The target is an anticodon-binding domain-containing protein from Heligmosomoides polygyrus, and the sequence shown may be a single domain of it. The binder is a nanobody, numbered sequentially along its chain.

Target sequence: MRPLVAPIKCSVLPISANERLNPIIDAVREELARYDLSYRVDDSAGSIGRRYARTDEIGIPFGVTVDFESEKEPWTVTLRHAESMEQIRLDLTELGSVVSALVSERMDWKTAQQKYPKFEAKSD

Starting nanobody: QVQLVESGGGLVQAGGSLRLSCGASGTIEPPLYMGWYRQASGKQRELVASILRSGSTYYADSVKGRFTISRDNAKNTVYLQMNSLKPEDTAVYYCKAYLYVSGPLHAYWGQGTQVTVSS

Co-folded model of the target and the binder:
């Protein structure tokens, strides 16, 4: 589903239930809301890979993951593009503008990949 | 310009108390997030306590029950009440804030204040 027409633009996926991630999760929620980007938090049980699969099944075009690297300064998140299954890591302060540009098709995913470091999840 | 100014650090005996303050100036909206971090000599900076604009708080396990974070939105100030201080709490304490300034979100750090707990 094209991001422009998807009802929910982002899943927000905490890597852990540990409440030390809550400030970052809440900052992500506020950032997305500031840009009028609809989202849902997926803090369900299971591996991150299974939650990515759930995001894909319900047609959500982007996944934003908050992990333990996110809390190192400066705060970062990963952004997953559902169609390509590729990910980047970006500063939290840039998240809203980047996702907004991708959803509105002002930027394509390839351009985002050129601007930000690729993120490759390590195997368990 | 947004500036964060810490105060309240110093030397105290183990078991004592200190109250740190961090004032944010040059902002229109209350900060989204304000937090206290500390860095002991030779160690990485770690989050100690934080408070969101909503009032929700977080504490590191090492300080739960001893430290209390609070905020005064009218003054854009965050406080860290530190009770039952231990020598292991000795560090430079830094204030951090996330604020919306002219649209975009920005992160700001204070200069740090030394806390020294003698045994």

The site is mostly helical. Charged target residues Glu19, Arg20, Asp26, Glu30, Glu31 and Arg34 accompany the nonpolar Pro23 and Ala27. The target also offers Glu73 and Trp75 from a loop, and Leu92 and Thr93 from another helix.

Every structure and outcome here is a computer prediction, and none was measured in a laboratory. Each variant is made from, and compared with, the best design so far.

## Position 32

What does L32V do in CDR1? Predicted binding is about the same, so leucine stays. Leu32 lies against target Ala27 and Glu30, while the shorter valine reaches only Glu30, suggesting that the Ala27 contact adds little.

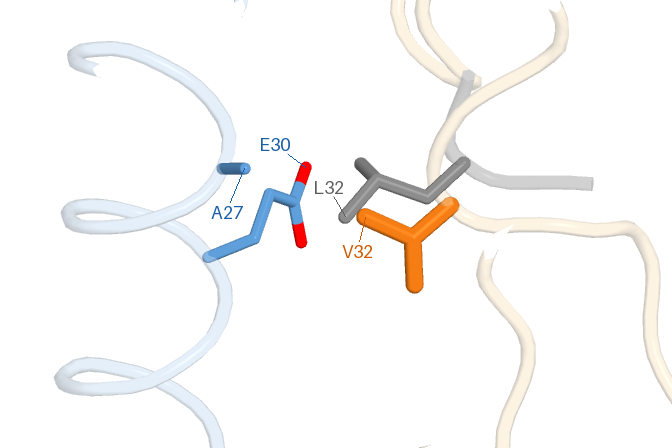
L32V is shown with the old side chain in gray, the new one in orange, and target Ala27 and Glu30 in blue. Throughout, dashed lines are the polar contacts of just the one model drawn; only those that persist from model to model count as bonds in the text.

## Positions 31 and 58

How does P31A in CDR1 fare with Y58F in CDR2? Predicted binding is stronger, and both mutations are kept. Position 31 has no steady target contact before or after. Phe58 lacks tyrosine's hydroxyl but still rests on target Glu19 and Arg20. The contacts do not explain the gain, and neither mutation can be credited alone.

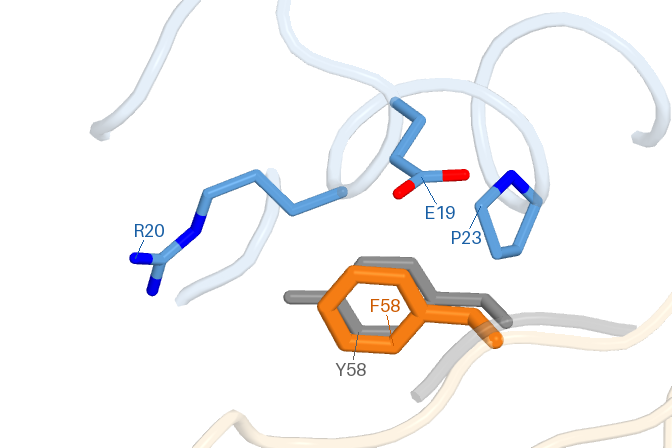
Y58F is shown beside target Glu19, Arg20 and Pro23.

## Positions 33 and 100

What follows from Y33E in CDR1 and Y100E in CDR3? The variant is predicted to bind much more weakly and is dropped. Tyr33 had touched target Trp75, while Tyr100 hydrogen-bonded to target Glu31 and lay against Arg34. The nanobody now has no reliable placement, plausibly because two rings give way to negative charges near an acid-rich surface.

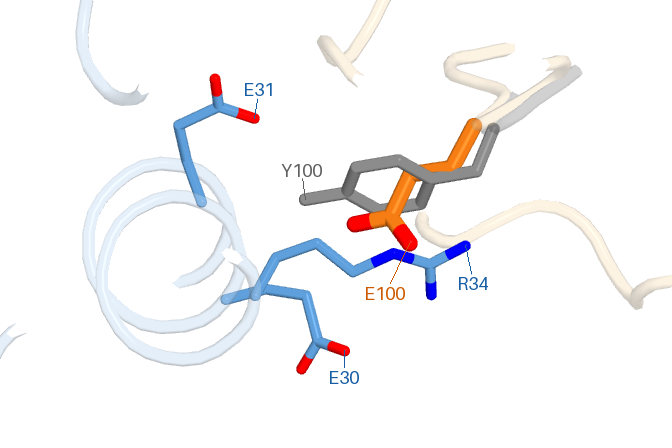
Y100E is overlaid on the earlier pose, near target Glu30, Glu31 and Arg34.

## Positions 58 and 100

What about F58Y with Y100Q? Predicted binding is much weaker, with no dependable pose, and neither is kept. Tyr58 already fitted against target Glu19 and Arg20 in the starting design, so suspicion falls more on Gln100. Glutamine can hydrogen-bond, but has no ring to lay against target Arg34.

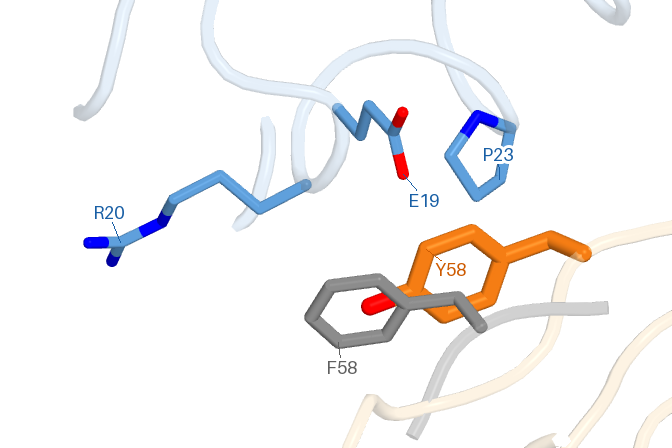
F58Y appears with target Glu19, Arg20 and Pro23.

## Positions 50, 105 and 107

How do S50V in CDR2 and L105W and A107G in CDR3 act together? They greatly weaken predicted binding and are discarded. Leu105 had rested on target Thr93, which Ala107 only grazed, and Ser50 had brushed target Pro23. Bulky tryptophan may not fit, but the new pose is uncertain and any of the three could contribute.

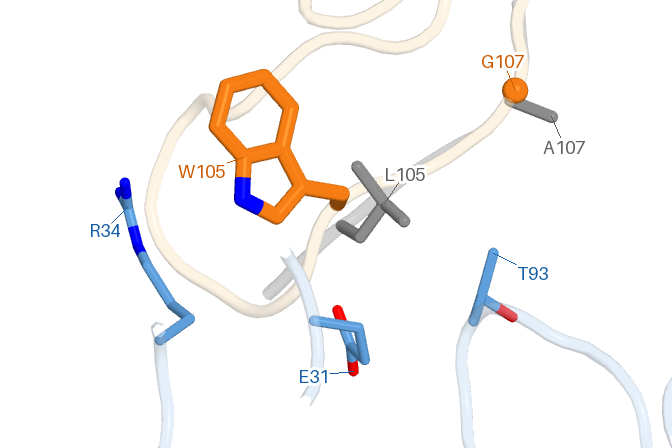
L105W and A107G are overlaid on the earlier pose, near target Glu31, Arg34 and Thr93.

## Position 105

What does L105G do alone? Much weaker binding is predicted, so Leu105 remains. Glycine removes the side chain that met target Thr93, and the nanobody cannot be placed with confidence. Lost packing, a looser CDR3, or both may be responsible.

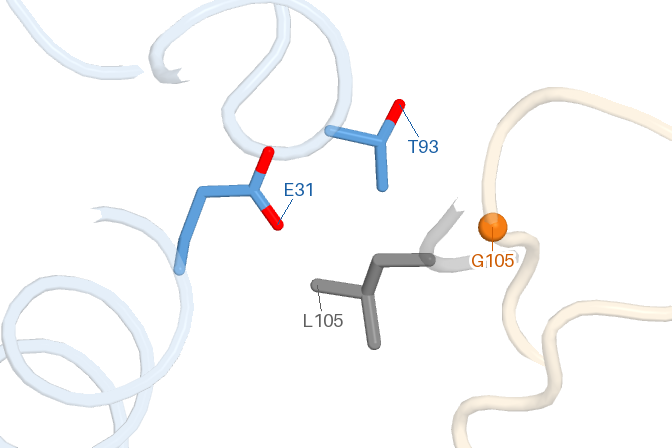
L105G is shown with target Glu31 and Thr93.

## Tyrosine at 52

How does CDR2 respond to L52Y? Predicted binding weakens sharply, and the mutation is rejected. Leu52 had sat against target Asp26, whereas the variant has no trustworthy pose. The larger ring may crowd the target helix.

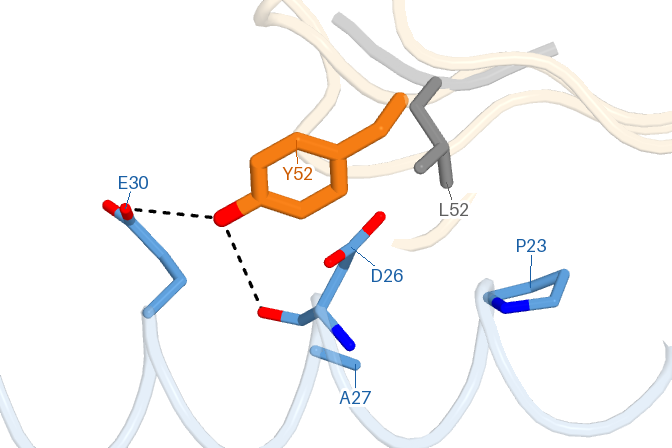
L52Y appears beside target Pro23, Asp26, Ala27 and Glu30.

## Asparagine at 52

How does the same position respond to L52N? Predicted binding is much stronger, making this the best design so far. Where leucine merely pressed against target Asp26, Asn52 forms a hydrogen bond. A compact amide probably suits this carboxylate better than either a hydrocarbon or a large ring.

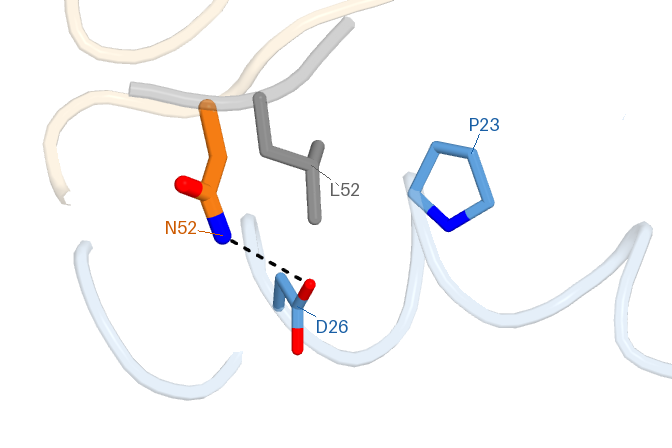
L52N appears beside target Pro23 and Asp26.

## Positions 58, 98 and 100

What happens with F58Q, Y98W and Y100M? Binding is predicted to be far weaker, and all three are dropped. Phe58 had covered target Glu19, Arg20 and Pro23, and Tyr98 in CDR3 had met target Trp75, Leu92 and Thr93. Tryptophan may crowd that space, and methionine cannot replace Tyr100's hydrogen bond to target Glu31. With no reliable pose, the cause stays open.

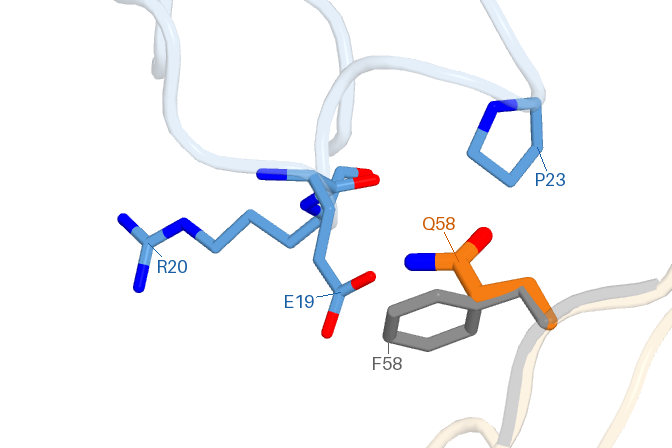
F58Q is overlaid on the earlier pose, near target Glu19, Arg20 and Pro23.

## Positions 32, 52 and 53

What is the effect of L32R, N52D and R53Y? Predicted binding becomes much weaker, with no convincing placement, so the set is discarded. Tyr53 removes a positive charge near target Arg34, but Asp52 puts a negative one where asparagine bonded to target Asp26. That likely repulsion, or the long Arg32 near target Ala27, may outweigh any relief.

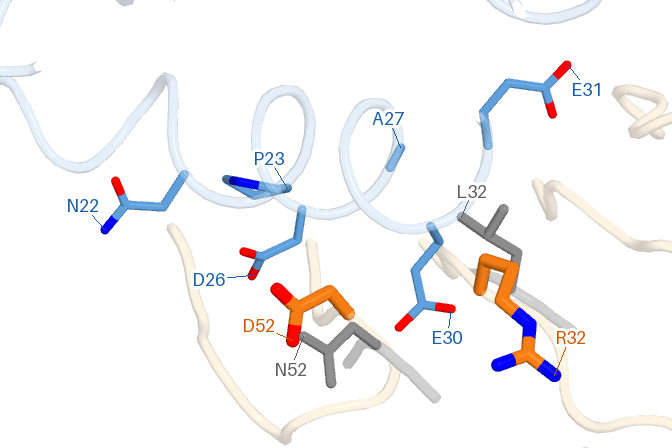
L32R and N52D are shown with target residues including Asp26, Ala27 and Glu30.

## Position 29

What does E29Y do in CDR1? It makes predicted binding much weaker, so Glu29 stays. The salt bridge to target Arg34 disappears, and tyrosine finds no steady partner. Tyr98 also loses touch with target Leu92. The charge pair appears to help anchor the nanobody.

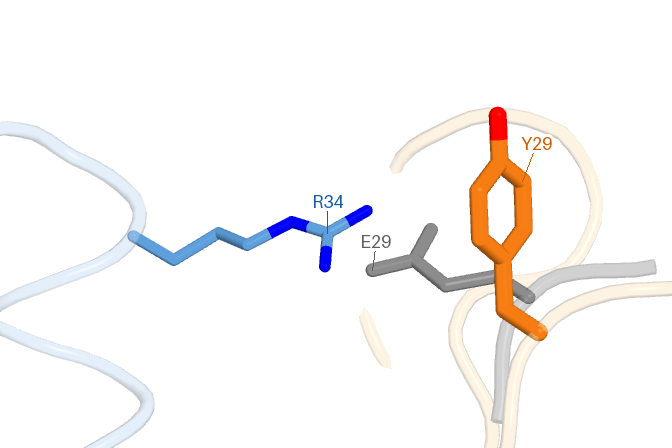
E29Y is shown with target Arg34.

## Position 100

How does Y100T fare alone? Weaker binding is predicted, and tyrosine is retained. Threonine still touches target Arg34 but loses the hydrogen bond to Glu31, probably for lack of reach.

Other contacts shift too. Target Arg34 gains contact with binder Leu32 and a hydrogen bond to the backbone of binder Gly103, but loses its salt bridge with binder Glu29. Leu32 also leaves target Ala27, and Tyr33 leaves target Pro23.

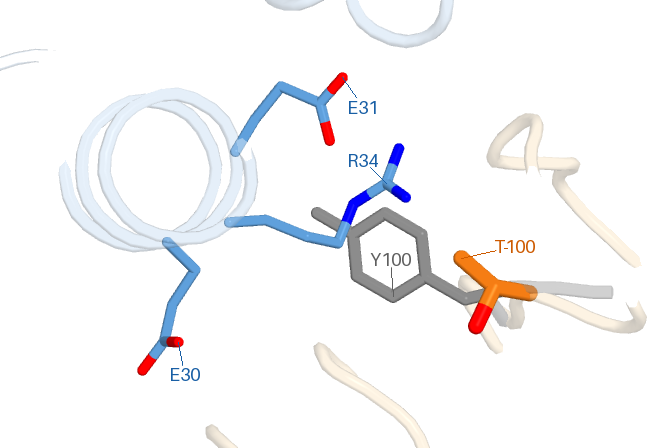
Y100T appears with target Glu30, Glu31 and Arg34.

## Position 98

What comes of Y98L in CDR3? Predicted binding strengthens, and leucine is carried forward. Tyrosine had touched target Trp75, Leu92 and Thr93, while leucine keeps only Trp75. The smaller hydrophobic side chain may sit more comfortably, though the contacts alone do not explain the gain.

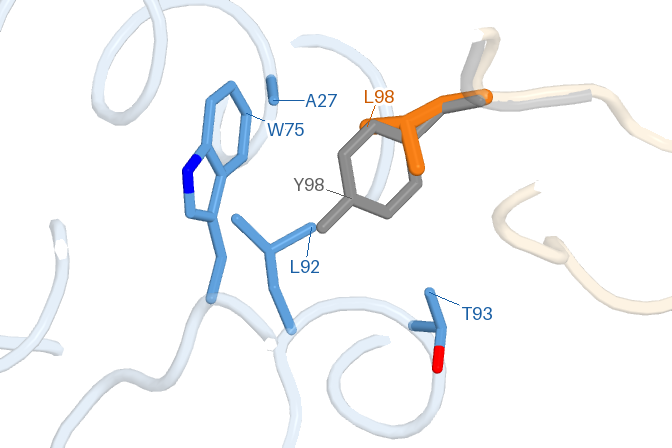
Y98L is shown among target Ala27, Trp75, Leu92 and Thr93.

## Positions 58, 103 and 105

What do F58R, G103E and L105R do together? The variant has far weaker predicted binding and is set aside. Charges replace Phe58, which lay on target Glu19, Arg20 and Pro23, and Leu105, which met target Thr93. Gly103 in CDR3 had only skimmed target Arg34. No clear pose emerges, perhaps because nonpolar packing is lost.

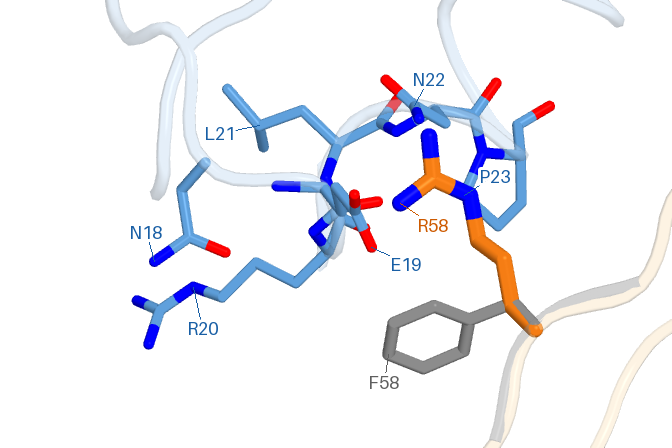
F58R is overlaid on the earlier pose, along target Asn18 through Pro23.

## Positions 33, 52 and 100

How about Y33K, N52D and Y100K? Predicted binding is much weaker, the placement is uncertain, and none is kept. Lysines replace the rings that met target Pro23, Trp75 and Arg34, while aspartate again risks repelling target Asp26. Adding positive side chains near target acids is apparently not enough to compensate.

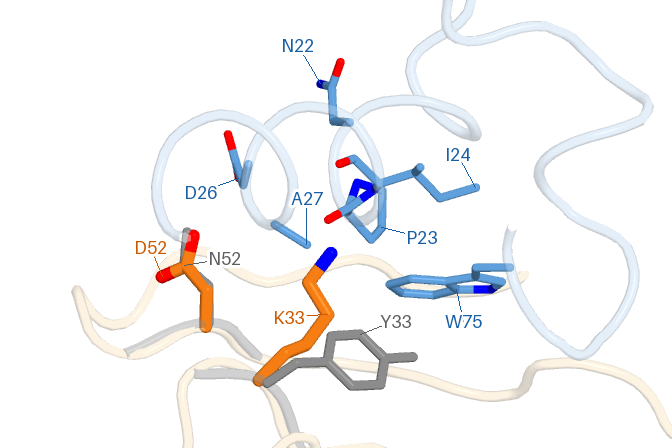
Y33K and N52D are overlaid on the earlier pose, near target residues including Pro23, Asp26 and Trp75.

## Position 58

What does F58Q do by itself? Predicted binding is essentially unchanged, and Phe58 stays. Glutamine keeps the contacts with target Glu19 and Pro23 but loses Arg20. A ring therefore seems optional here, which points to Y98W, Y100M or both in the earlier combination.

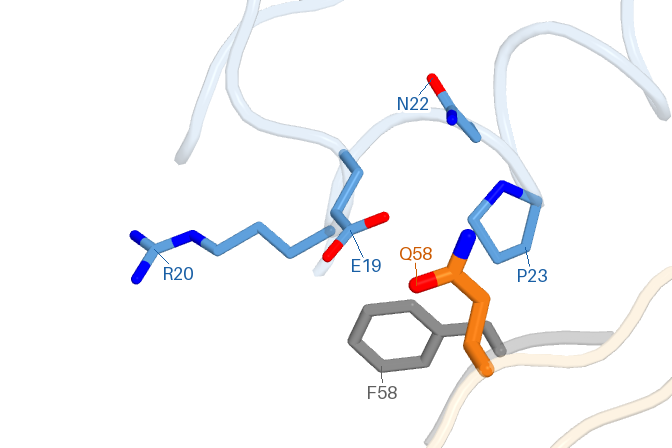
F58Q appears with target Glu19, Arg20, Asn22 and Pro23.

## Positions 28, 56 and 58

What results from I28T in CDR1 with S56N and F58Y in CDR2? Stronger binding is predicted, and all three are adopted. Position 28 still has no steady target contact, Asn56 newly grazes target Asp26, and Tyr58 covers target Glu19, Arg20 and Pro23 as phenylalanine did. These small differences do not single out a cause.

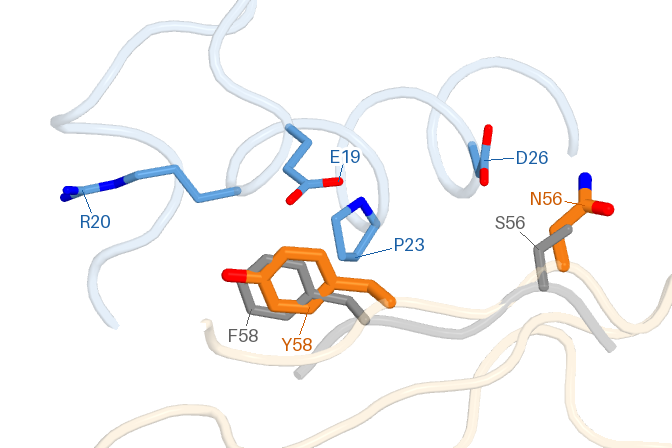
F58Y and S56N are shown with target Glu19, Arg20, Pro23 and Asp26.

## Positions 33, 50 and 96

How do Y33F, S50T and the CDR3 mutation K96Y fare? Predicted binding is far weaker, so the best design so far stands. Tyr96 touches target Trp75 in place of lysine's salt bridge to target Glu73. Phe33 moves from target Trp75 to Pro23, Asp26 and Ala27, while position 50 still only brushes Pro23.

Binder Tyr37 gains hydrogen bonds to target Trp75 and the backbone of target Glu71, but Asn52 loses its bond to target Asp26, and Leu32 leaves target Ala27. The new contacts seem not to repay the lost polar pairs.

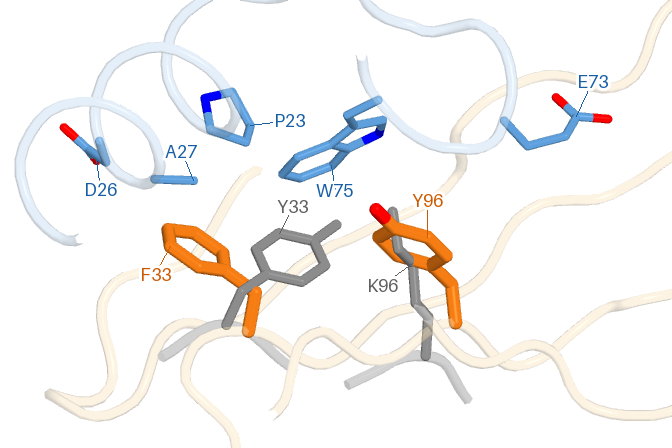
Y33F and K96Y appear with target Pro23, Asp26, Ala27, Glu73 and Trp75.

## The resulting design

The overall best design carries I28T, P31A, L52N, S56N and Y98L, with position 58 back at tyrosine. Its interface is confidently modelled, and its predicted binding is much stronger than at the start.

Final nanobody: QVQLVESGGGLVQAGGSLRLSCGASGTTEPALYMGWYRQASGKQRELVASINRSGNTYYADSVKGRFTISRDNAKNTVYLQMNSLKPEDTAVYYCKALLYVSGPLHAYWGQGTQVTVSS

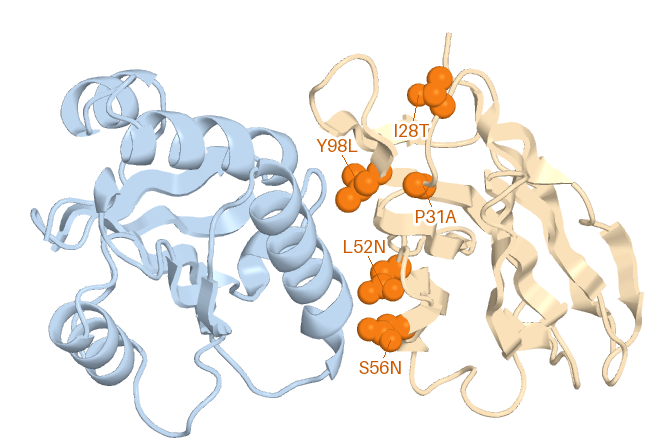
The whole complex shows the target in pale blue and the binder in pale orange, with side chains that differ from the start as orange spheres.

The predictions favor matched polar partners for this target's charges. The clearest are a compact, neutral amide at binder position 52 for target Asp26, an acid at 29 for target Arg34, and tyrosine at 100 to reach target Glu31. Lys96 opposite target Glu73 probably belongs with them, though it was changed only in combination.

For packing, they favor leucine at binder position 98 against target Trp75 and at 105 against target Thr93. Tyr33 beside Trp75 also seems worth keeping, although it was never tested alone. Binder positions 32 and 58 are more tolerant, accepting valine and glutamine respectively.

The predictions argue against a large ring at 52, glycine at 105, and the loss of Glu29 or Tyr100. An acid facing target Asp26 and charges in place of packing residues also look unfavorable, on the evidence of combined mutations. Suitable size and chemistry appear to matter more than touching additional target residues.